Nanobody mutations against competence protein ComFB

A tyrosine on a helix of ComFB, a competence protein from Gammaproteobacteria, offers the largest ring at the site studied here, among leucines, valines and many charged side chains. The binder is a 126-residue nanobody. Every structure and binding outcome below is computed, not measured.

Target sequence: MRLDNSIHNYYEHLVLDYINLHFEEDLSDNYISDLICLTLNKLPPKYIRHEVDMAFYLPQVERLEMEGKVDKAIQEAQLFLKDAYPSKS

Starting nanobody: QVQLVESGGGLVQAGGSLRLSCAVSGRTRGIRLMGWFRQAPGKEREFVATISVIFGSTLYADSVKGRFTISRDTAKNMVFLQMNSLKIEDTALYYCAVGETSFTGYKIRESDFDYWGQGTQVTVSS

A model of the two together, with the target as the first chain:
């Protein structure tokens, strides 16, 4: 049996939204892929089949809390990757 | 160092509207949360509304839900509170506040906010 393509982790959507809103296009694909991987591994599982269920049924305080977890996880992953992707600045 | 300047307060009749503004300046790069609190005479300061800088998600106190709207202008580092259908009970000193720590709790607290404005008075008359 294979995992159904309709099953995905809702935190993937939040991580991608964060990156699209706040990261510039000048970062390498390798850096972005490493960032996503490290970030998702710091987040709890939240598997869903129907994204619309999150839009209608997620309490606002829980949405804010999940978004805060993503923000914290991304900041930690960026700090970790600083050694692997050194910058001159 | 973050500095906040509120404006837009005043005297308004019940049922009326006001829009509060807060200009945020200084080292704003680390701000994660923006919000409004209020303190009525003889009462403790209470949460009104907050907006996430990162995702734009909002949360309101039950007492203002449906009447007040928080928003921000990302280009100008401003946060706004549109107050409609004002009641006498909304009379208070309104404070703008911002926080640098990602919110991960289950309840908004004053400790989630690191910098505070001086407040702007809103007085609602009958």
């Amino acid at each position: 049996m294979r995992l159904d393509n309709s099953i995905h982790n809702y935190y993937e959507h939040l991580v991608l939204d964060y990156i699209n809103l706040h990261f510039e296009e000048d970062l390498s694909d390798n850096y972005i892929s490493d960032l996503i991987c490290l970030t998702l591994n710091k987040l709890p599982p939240k598997y869903i089949r129907h994204e619309v269920d999150m839009a209608f049924y997620l309490p606002q305080v829980e949405r804010l809390e999940m978004e805060g977890k993503v923000d914290k996880a991304i900041q930690e992953a960026q700090l970790f990757l600083k050694d692997a992707y050194p910058s001159k600045s | 160092q973050v500095q906040l300047v509120e404006s837009g307060g005043g005297l308004v009749q019940a049922g009326g509207s006001l829009r509060l503004s807060c200009a945020v300046s200084g080292r704003t790069r680390g701000i994660r949360l923006m919000g409004w609190f209020r303190q009525a005479p003889g009462k403790e300061r209470e949460f009104v509304a907050t907006i996430s800088v990162i995702f734009g998600s909002t949360l309101y106190a039950d007492s203002v839900k449906g009447r007040f709207t928080i928003s921000r202008d990302t280009a100008k580092n401003m946060v706004f509170l549109q107050m409609n259908s004002l009641k006498i009970e909304d009379t208070a000193l309104y404070y703008c506040a911002v926080g640098e720590t990602s919110f991960t709790g289950y309840k908004i607290r004053e400790s989630d906010f690191d910098y505070w404005g001086q407040g702007t008075q809103v007085t609602v008359s009958s």

Numbering runs sequentially along each chain, without an antibody scheme. Each round mutates the best design so far and is compared with it. Mutated residues always belong to the nanobody, and the residues they touch belong to the target.

Round 1 changes Leu59 to Phe in CDR2 and, in CDR3, Ser102 to Arg, Phe103 to Tyr and Gly105 to Ser. Leu59 rests on the target's Gln60, Val61 and Leu64, and Phe103 on Val61, Leu64 and Glu65. Ser102 lies against Gly68 and hydrogen-bonds to Asp71 and Gln75, while Gly105 grazes Glu65. The variant underperforms badly in silico and is dropped. No reliable pose emerges. All four side chains grow, so crowding is plausible, but none can be singled out.

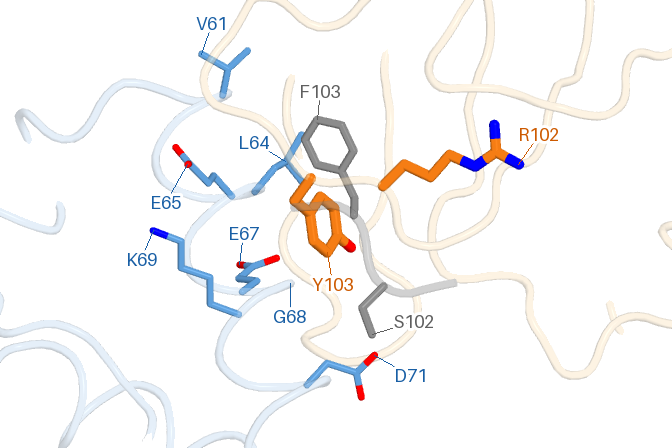
Phe103 to Tyr and Ser102 to Arg near target Leu64, Glu65 and Asp71, with old side chains gray, new ones orange and target residues blue. In every panel, a dashed line is a polar contact in that particular model; some don't hold up in repeat predictions, and the text doesn't count them.

Round 2 takes Ile54 to Ala in CDR2. The isoleucine leans on the target's Tyr18, and its backbone hydrogen-bonds to His22. The mutation is predicted to boost binding and is carried forward. Alanine keeps both contacts and adds Asp71, although the nanobody's Arg32 loses a hydrogen bond to Gln75. The smaller side chain probably lets the loop settle more comfortably.

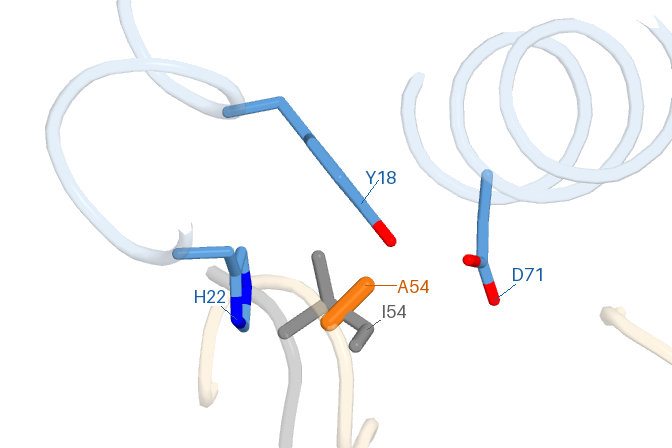
Ile54 to Ala beside target Tyr18, His22 and Asp71.

Round 3 changes Ser57 to Glu, replacing a CDR2 hydrogen bond partner of the target's Glu67. The predicted effect is negative, and serine stays. Glutamate touches Arg63, Leu64 and Glu67, but trades the hydrogen bond for two neighboring negative charges, whose repulsion likely outweighs the added packing.

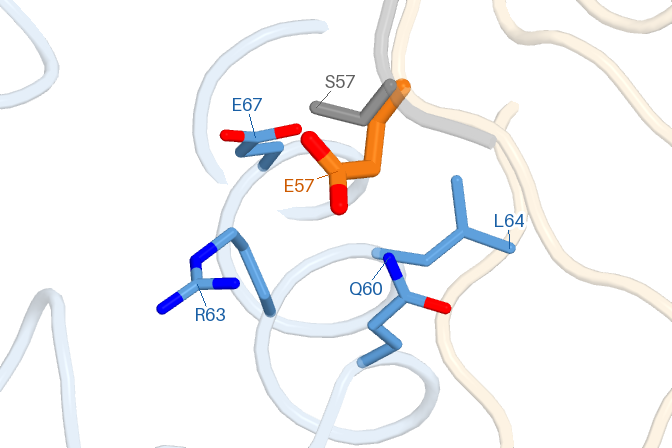
Ser57 to Glu near target Arg63, Leu64 and Glu67.

Round 4 tests Phe55 to Asn in CDR2, where the ring nestles among the target's Leu14, Tyr18, Glu67 and Val70. This is expected to reduce affinity sharply and is discarded. The complex can no longer be modelled with confidence. A small polar amide presumably cannot fill this largely hydrophobic hollow.

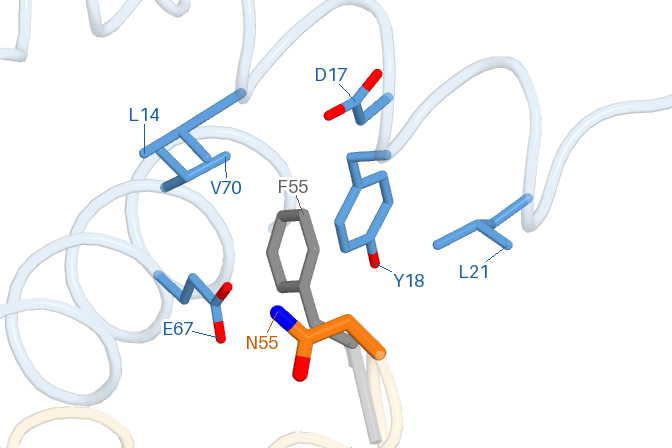
Phe55 to Asn, laid onto the earlier pose, among target Leu14, Tyr18, Glu67 and Val70.

Round 5 combines Arg32 to Met, Phe55 to Pro, Ser102 to Glu and Phe103 to Val. Arg32, in CDR1, forms a salt bridge with the target's Asp71. Ser102 hydrogen-bonds to Asp71 and Gln75, and the phenylalanines cover the patches around Tyr18 and Leu64. The variant is a far poorer predicted binder and is set aside. Its placement is uncertain. Removing two rings and a salt bridge together may be too much, though their shares cannot be separated.

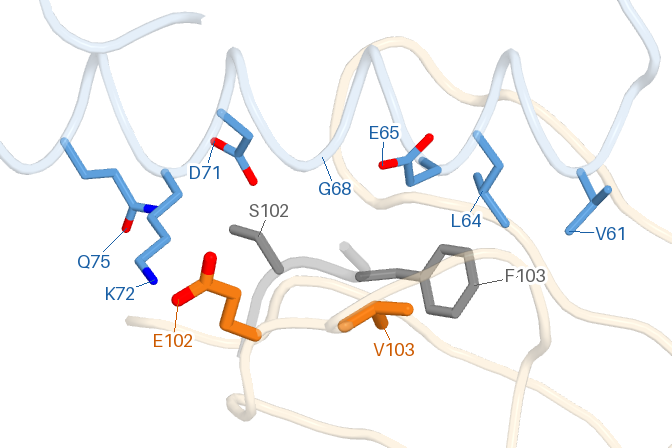
Phe103 to Val and Ser102 to Glu, laid onto the earlier pose, near target Val61, Leu64, Asp71 and Lys72.

Round 6 pairs Ala54 to Ile with Lys107 to Gly in CDR3. Ala54 contacts the target's Tyr18, His22 and Asp71, while Lys107 only brushes Val61. The predicted effect is strongly negative, so neither is kept. No dependable pose is found. Isoleucine undoes round 2, but the starting design docks with it, so a CDR3 loosened by glycine may contribute.

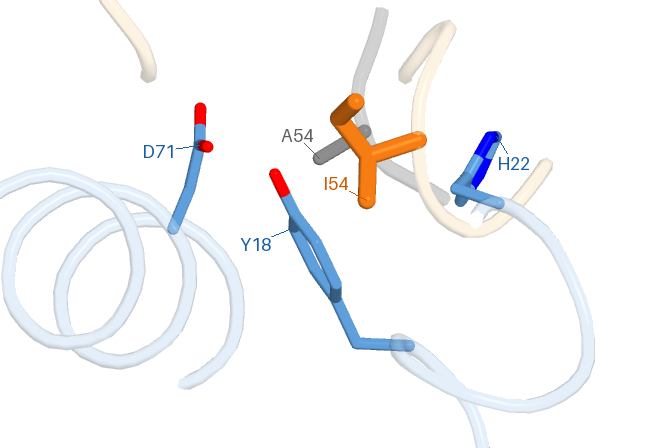
Ala54 to Ile beside target Tyr18, His22 and Asp71.

Round 7 changes Ser102 to Asn. The serine sits against the target's Gly68, Asp71 and Lys72, with hydrogen bonds to Asp71 and Gln75. Predicted binding is essentially unchanged, and serine remains. Asparagine keeps the packing and the Asp71 bond but loses Gln75, and the nanobody's Thr104 leaves Gly68 and Lys69. The bond to Gln75 appears dispensable.

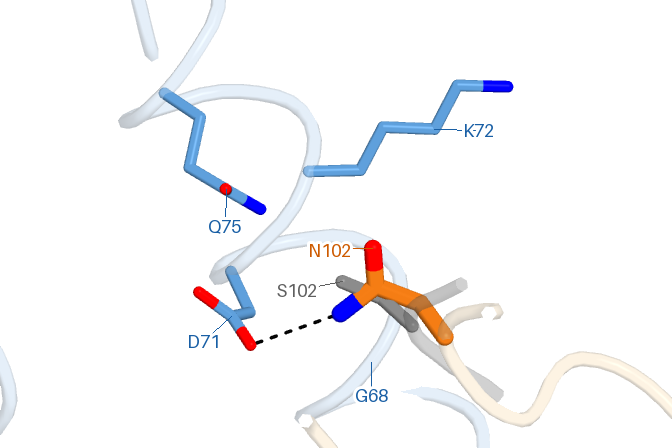
Ser102 to Asn with target Gly68, Asp71, Lys72 and Gln75.

Round 8 tries Ser57 to Asp, at the hydrogen bond to the target's Glu67. The mutation is predicted to diminish binding and is not retained. Aspartate presses its negative charge close to Glu67 without forming that bond. Acids of both lengths fare poorly, which points to charge as the problem.

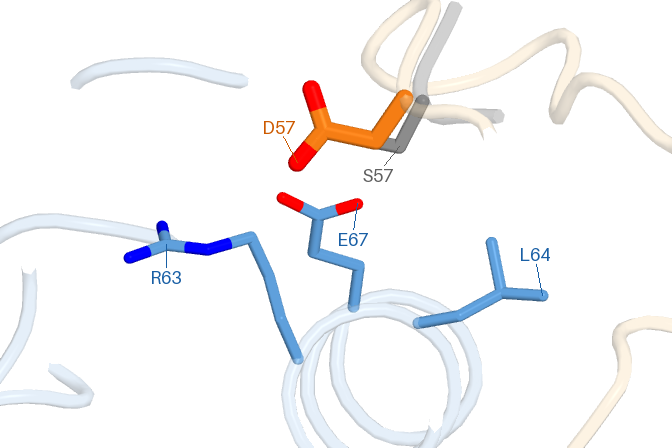
Ser57 to Asp near target Arg63, Leu64 and Glu67.

Round 9 joins Ser52 to Phe with Ala54 to Ile, both in CDR2. Ser52 lightly touches the target's Leu64 and Glu67, and Ala54 meets Tyr18, His22 and Asp71. The pair underperforms by a wide margin in silico and is dropped. Phe52 packs against Leu64, Glu67, Gly68 and Asp71, while Ile54 loses Asp71 and leans on His22. Despite the added contacts, two larger side chains may overfill this space.

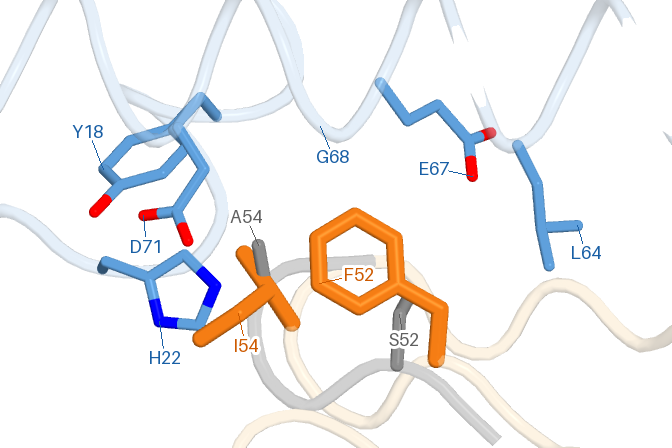
Ala54 to Ile and Ser52 to Phe near target Tyr18, His22, Leu64 and Glu67.

Round 10 changes Arg29 to Ser in CDR1 and Ser102 to Pro. Arg29 has no lasting target contact, whereas Ser102 hydrogen-bonds to Asp71 and Gln75. Together they are expected to enhance affinity, and the variant becomes the best design so far. Ser29 stays clear of the target, and Pro102 keeps the packing on Gly68, Asp71 and Lys72 without either hydrogen bond. Proline may stiffen CDR3 in a useful shape, though neither mutation is tested alone.

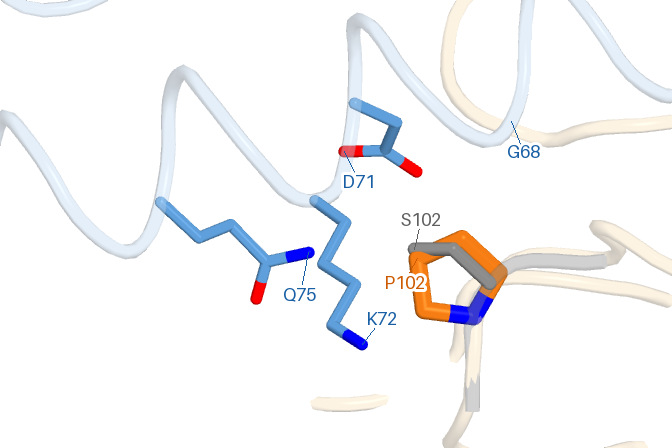
Ser102 to Pro with target Gly68, Asp71, Lys72 and Gln75.

Round 11 takes Arg32 to Asn, at the salt bridge with the target's Asp71. The result is a poorer predicted binder, so arginine stays. Asparagine still touches Asp71, but neighboring contacts shift: the nanobody's Ser52 gains a hydrogen bond to Glu67, while its Leu59, Pro102 and Thr104 each lose a partner. The missing charge pair is the likely cost.

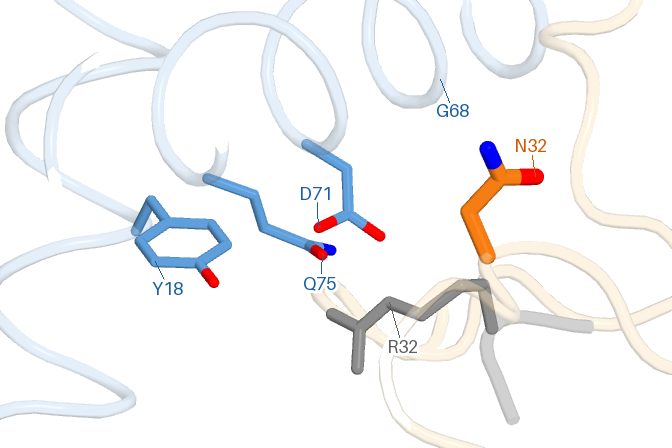
Arg32 to Asn near target Tyr18, Asp71 and Gln75.

Round 12 changes Pro102 to Glu, where proline lies on the target's Gly68, Asp71 and Lys72. The variant underperforms in silico and is discarded. Glutamate forms a salt bridge with Lys72 and touches Lys69, but leaves Gly68 and Asp71, and the nanobody's Thr104 loses its packing. The new charge pair apparently cannot repay the loss of close fit.

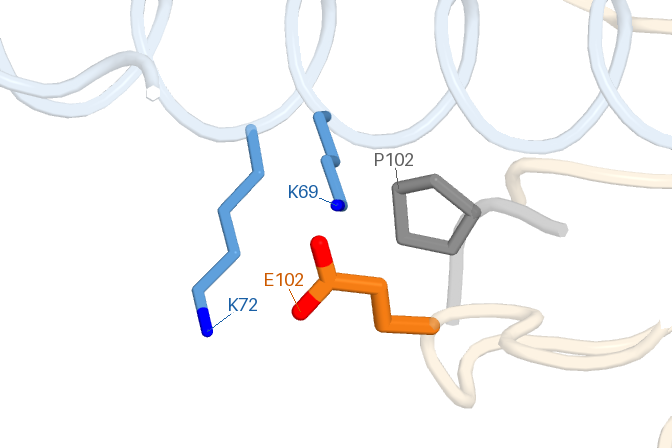
Pro102 to Glu near target Lys69 and Lys72, with the old binder laid onto the new pose.

Round 13 tests Thr50 to Arg, at a CDR2 residue that just reaches the target's Leu64. It is predicted to diminish binding greatly and is not kept. Arginine hardly touches Leu64 either. Despite new contacts elsewhere, the nanobody's Leu59 loses Gln60 and Val61, and its Phe103 loses Val61. The long charged side chain seems to disturb the neighboring hydrophobic packing.

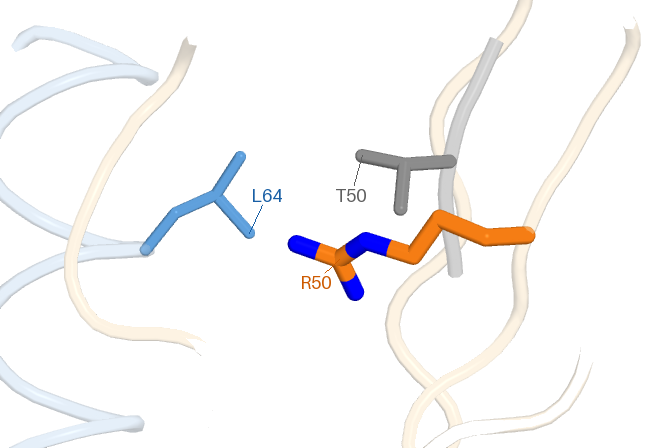
Thr50 to Arg beside target Leu64.

Round 14 combines Ala54 to Ile with Pro102 to Thr. Alanine contacts the target's Tyr18, His22 and Asp71, and proline Gly68, Asp71 and Lys72. A large reduction in affinity is expected, and both are dropped. Ile54 again loses Asp71, while Thr102 hydrogen-bonds to it but loses Lys72. Added bulk at 54 and a more flexible CDR3 could both contribute.

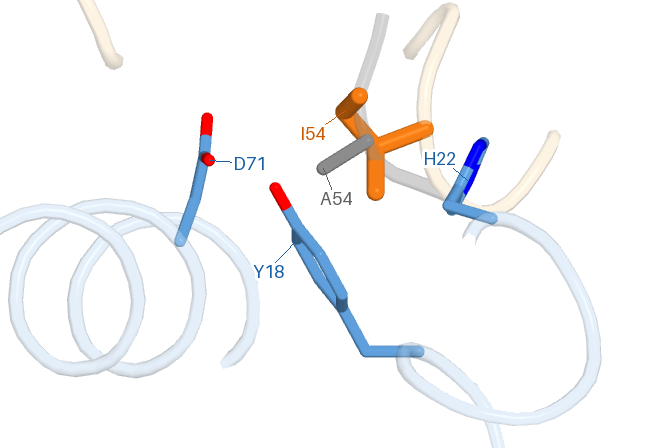
Ala54 to Ile with target Tyr18, His22 and Asp71.

Round 15 makes Arg32 to Trp, Phe55 to Leu, Ser57 to Val and Pro102 to Ser. The old residues supply, respectively, the salt bridge to the target's Asp71, the ring against Tyr18, the hydrogen bond to Glu67 and the packing on Gly68. The predicted effect is heavily negative, and the set is abandoned. No convincing pose remains, perhaps because several anchors change at once.

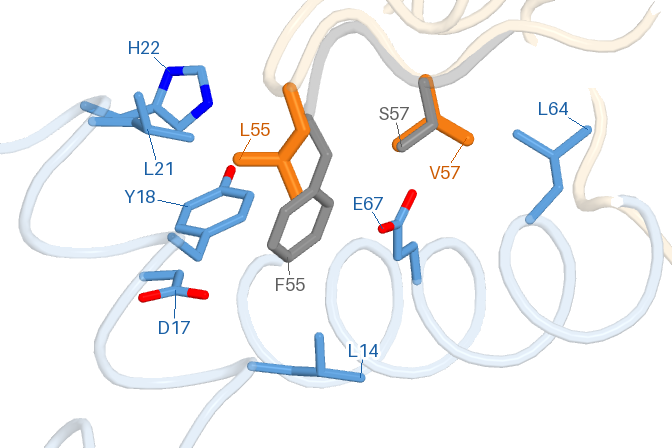
Phe55 to Leu and Ser57 to Val, laid onto the earlier pose, near target Leu14, Tyr18 and Glu67.

Round 16 changes Phe55 to Tyr and, in CDR3, Glu100 to Leu, Tyr106 to Val and Lys107 to Glu. Phe55 sits among the target's Leu14, Tyr18, Glu67 and Val70. Glu100 has no persistent contact, and the other two skim Val61. The variant outperforms the best design so far in silico and replaces it. Tyr55 loses Val70, keeps the other partners and hydrogen-bonds to the backbone of Leu14, while the CDR3 mutations add no contacts. That bond is a plausible source of the gain, but the four are not separated.

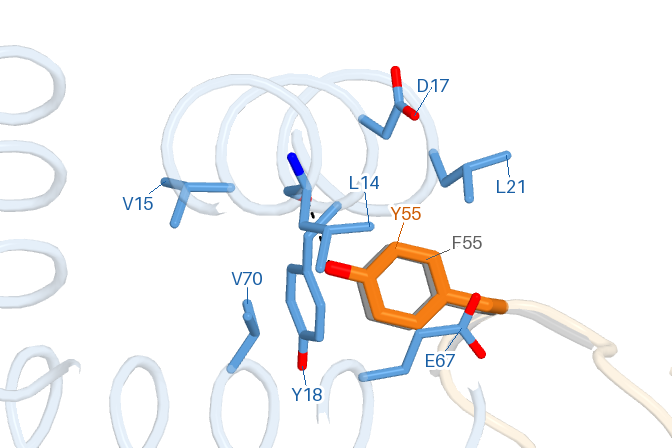
Phe55 to Tyr among target Leu14, Tyr18, Glu67 and Val70.

Round 17 pairs Arg32 to Ser with Ala54 to Ile. Both old residues touch the target's Asp71, arginine through its salt bridge, and alanine also meets Tyr18 and His22. The variant is a much poorer predicted binder and is not adopted. Ser32 scarcely reaches Asp71, and Ile54 packs against Tyr18, Leu21 and His22 without the backbone hydrogen bond. Both losses probably matter.

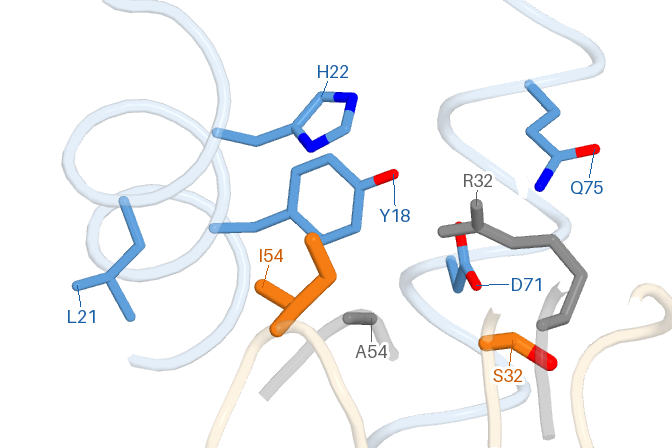
Ala54 to Ile and Arg32 to Ser near target Tyr18, Leu21, His22 and Asp71.

The best design overall comes from round 16 and carries Ser29, Ala54, Tyr55, Leu100, Pro102, Val106 and Glu107. It is a far better predicted binder than the start, with a confidently modelled interface.

Final nanobody: QVQLVESGGGLVQAGGSLRLSCAVSGRTSGIRLMGWFRQAPGKEREFVATISVAYGSTLYADSVKGRFTISRDTAKNMVFLQMNSLKIEDTALYYCAVGLTPFTGVEIRESDFDYWGQGTQVTVSS

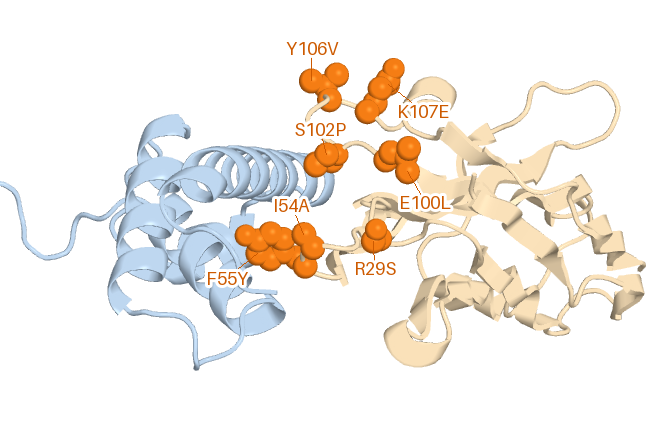
The final complex, with the target pale blue, the binder pale orange and side chains that differ from the start as orange spheres.

Against this target, the predictions favor an aromatic ring at nanobody position 55 to meet Leu14 and Tyr18, with tyrosine able to add a hydrogen bond. They favor small alanine at 54, whose backbone bonds to His22, arginine at 32 opposite Asp71, and neutral serine at 57 facing Glu67. Leu59 and Phe103 cover the target's Val61 and Leu64, though neither is mutated alone. A compact residue at 102, proline in the best design, lies along Gly68 with Thr104. The predictions disfavor acids at 57 or 102, arginine at 50, added bulk around 52 and 54, and giving up the ring at 55 or the salt bridge to Asp71.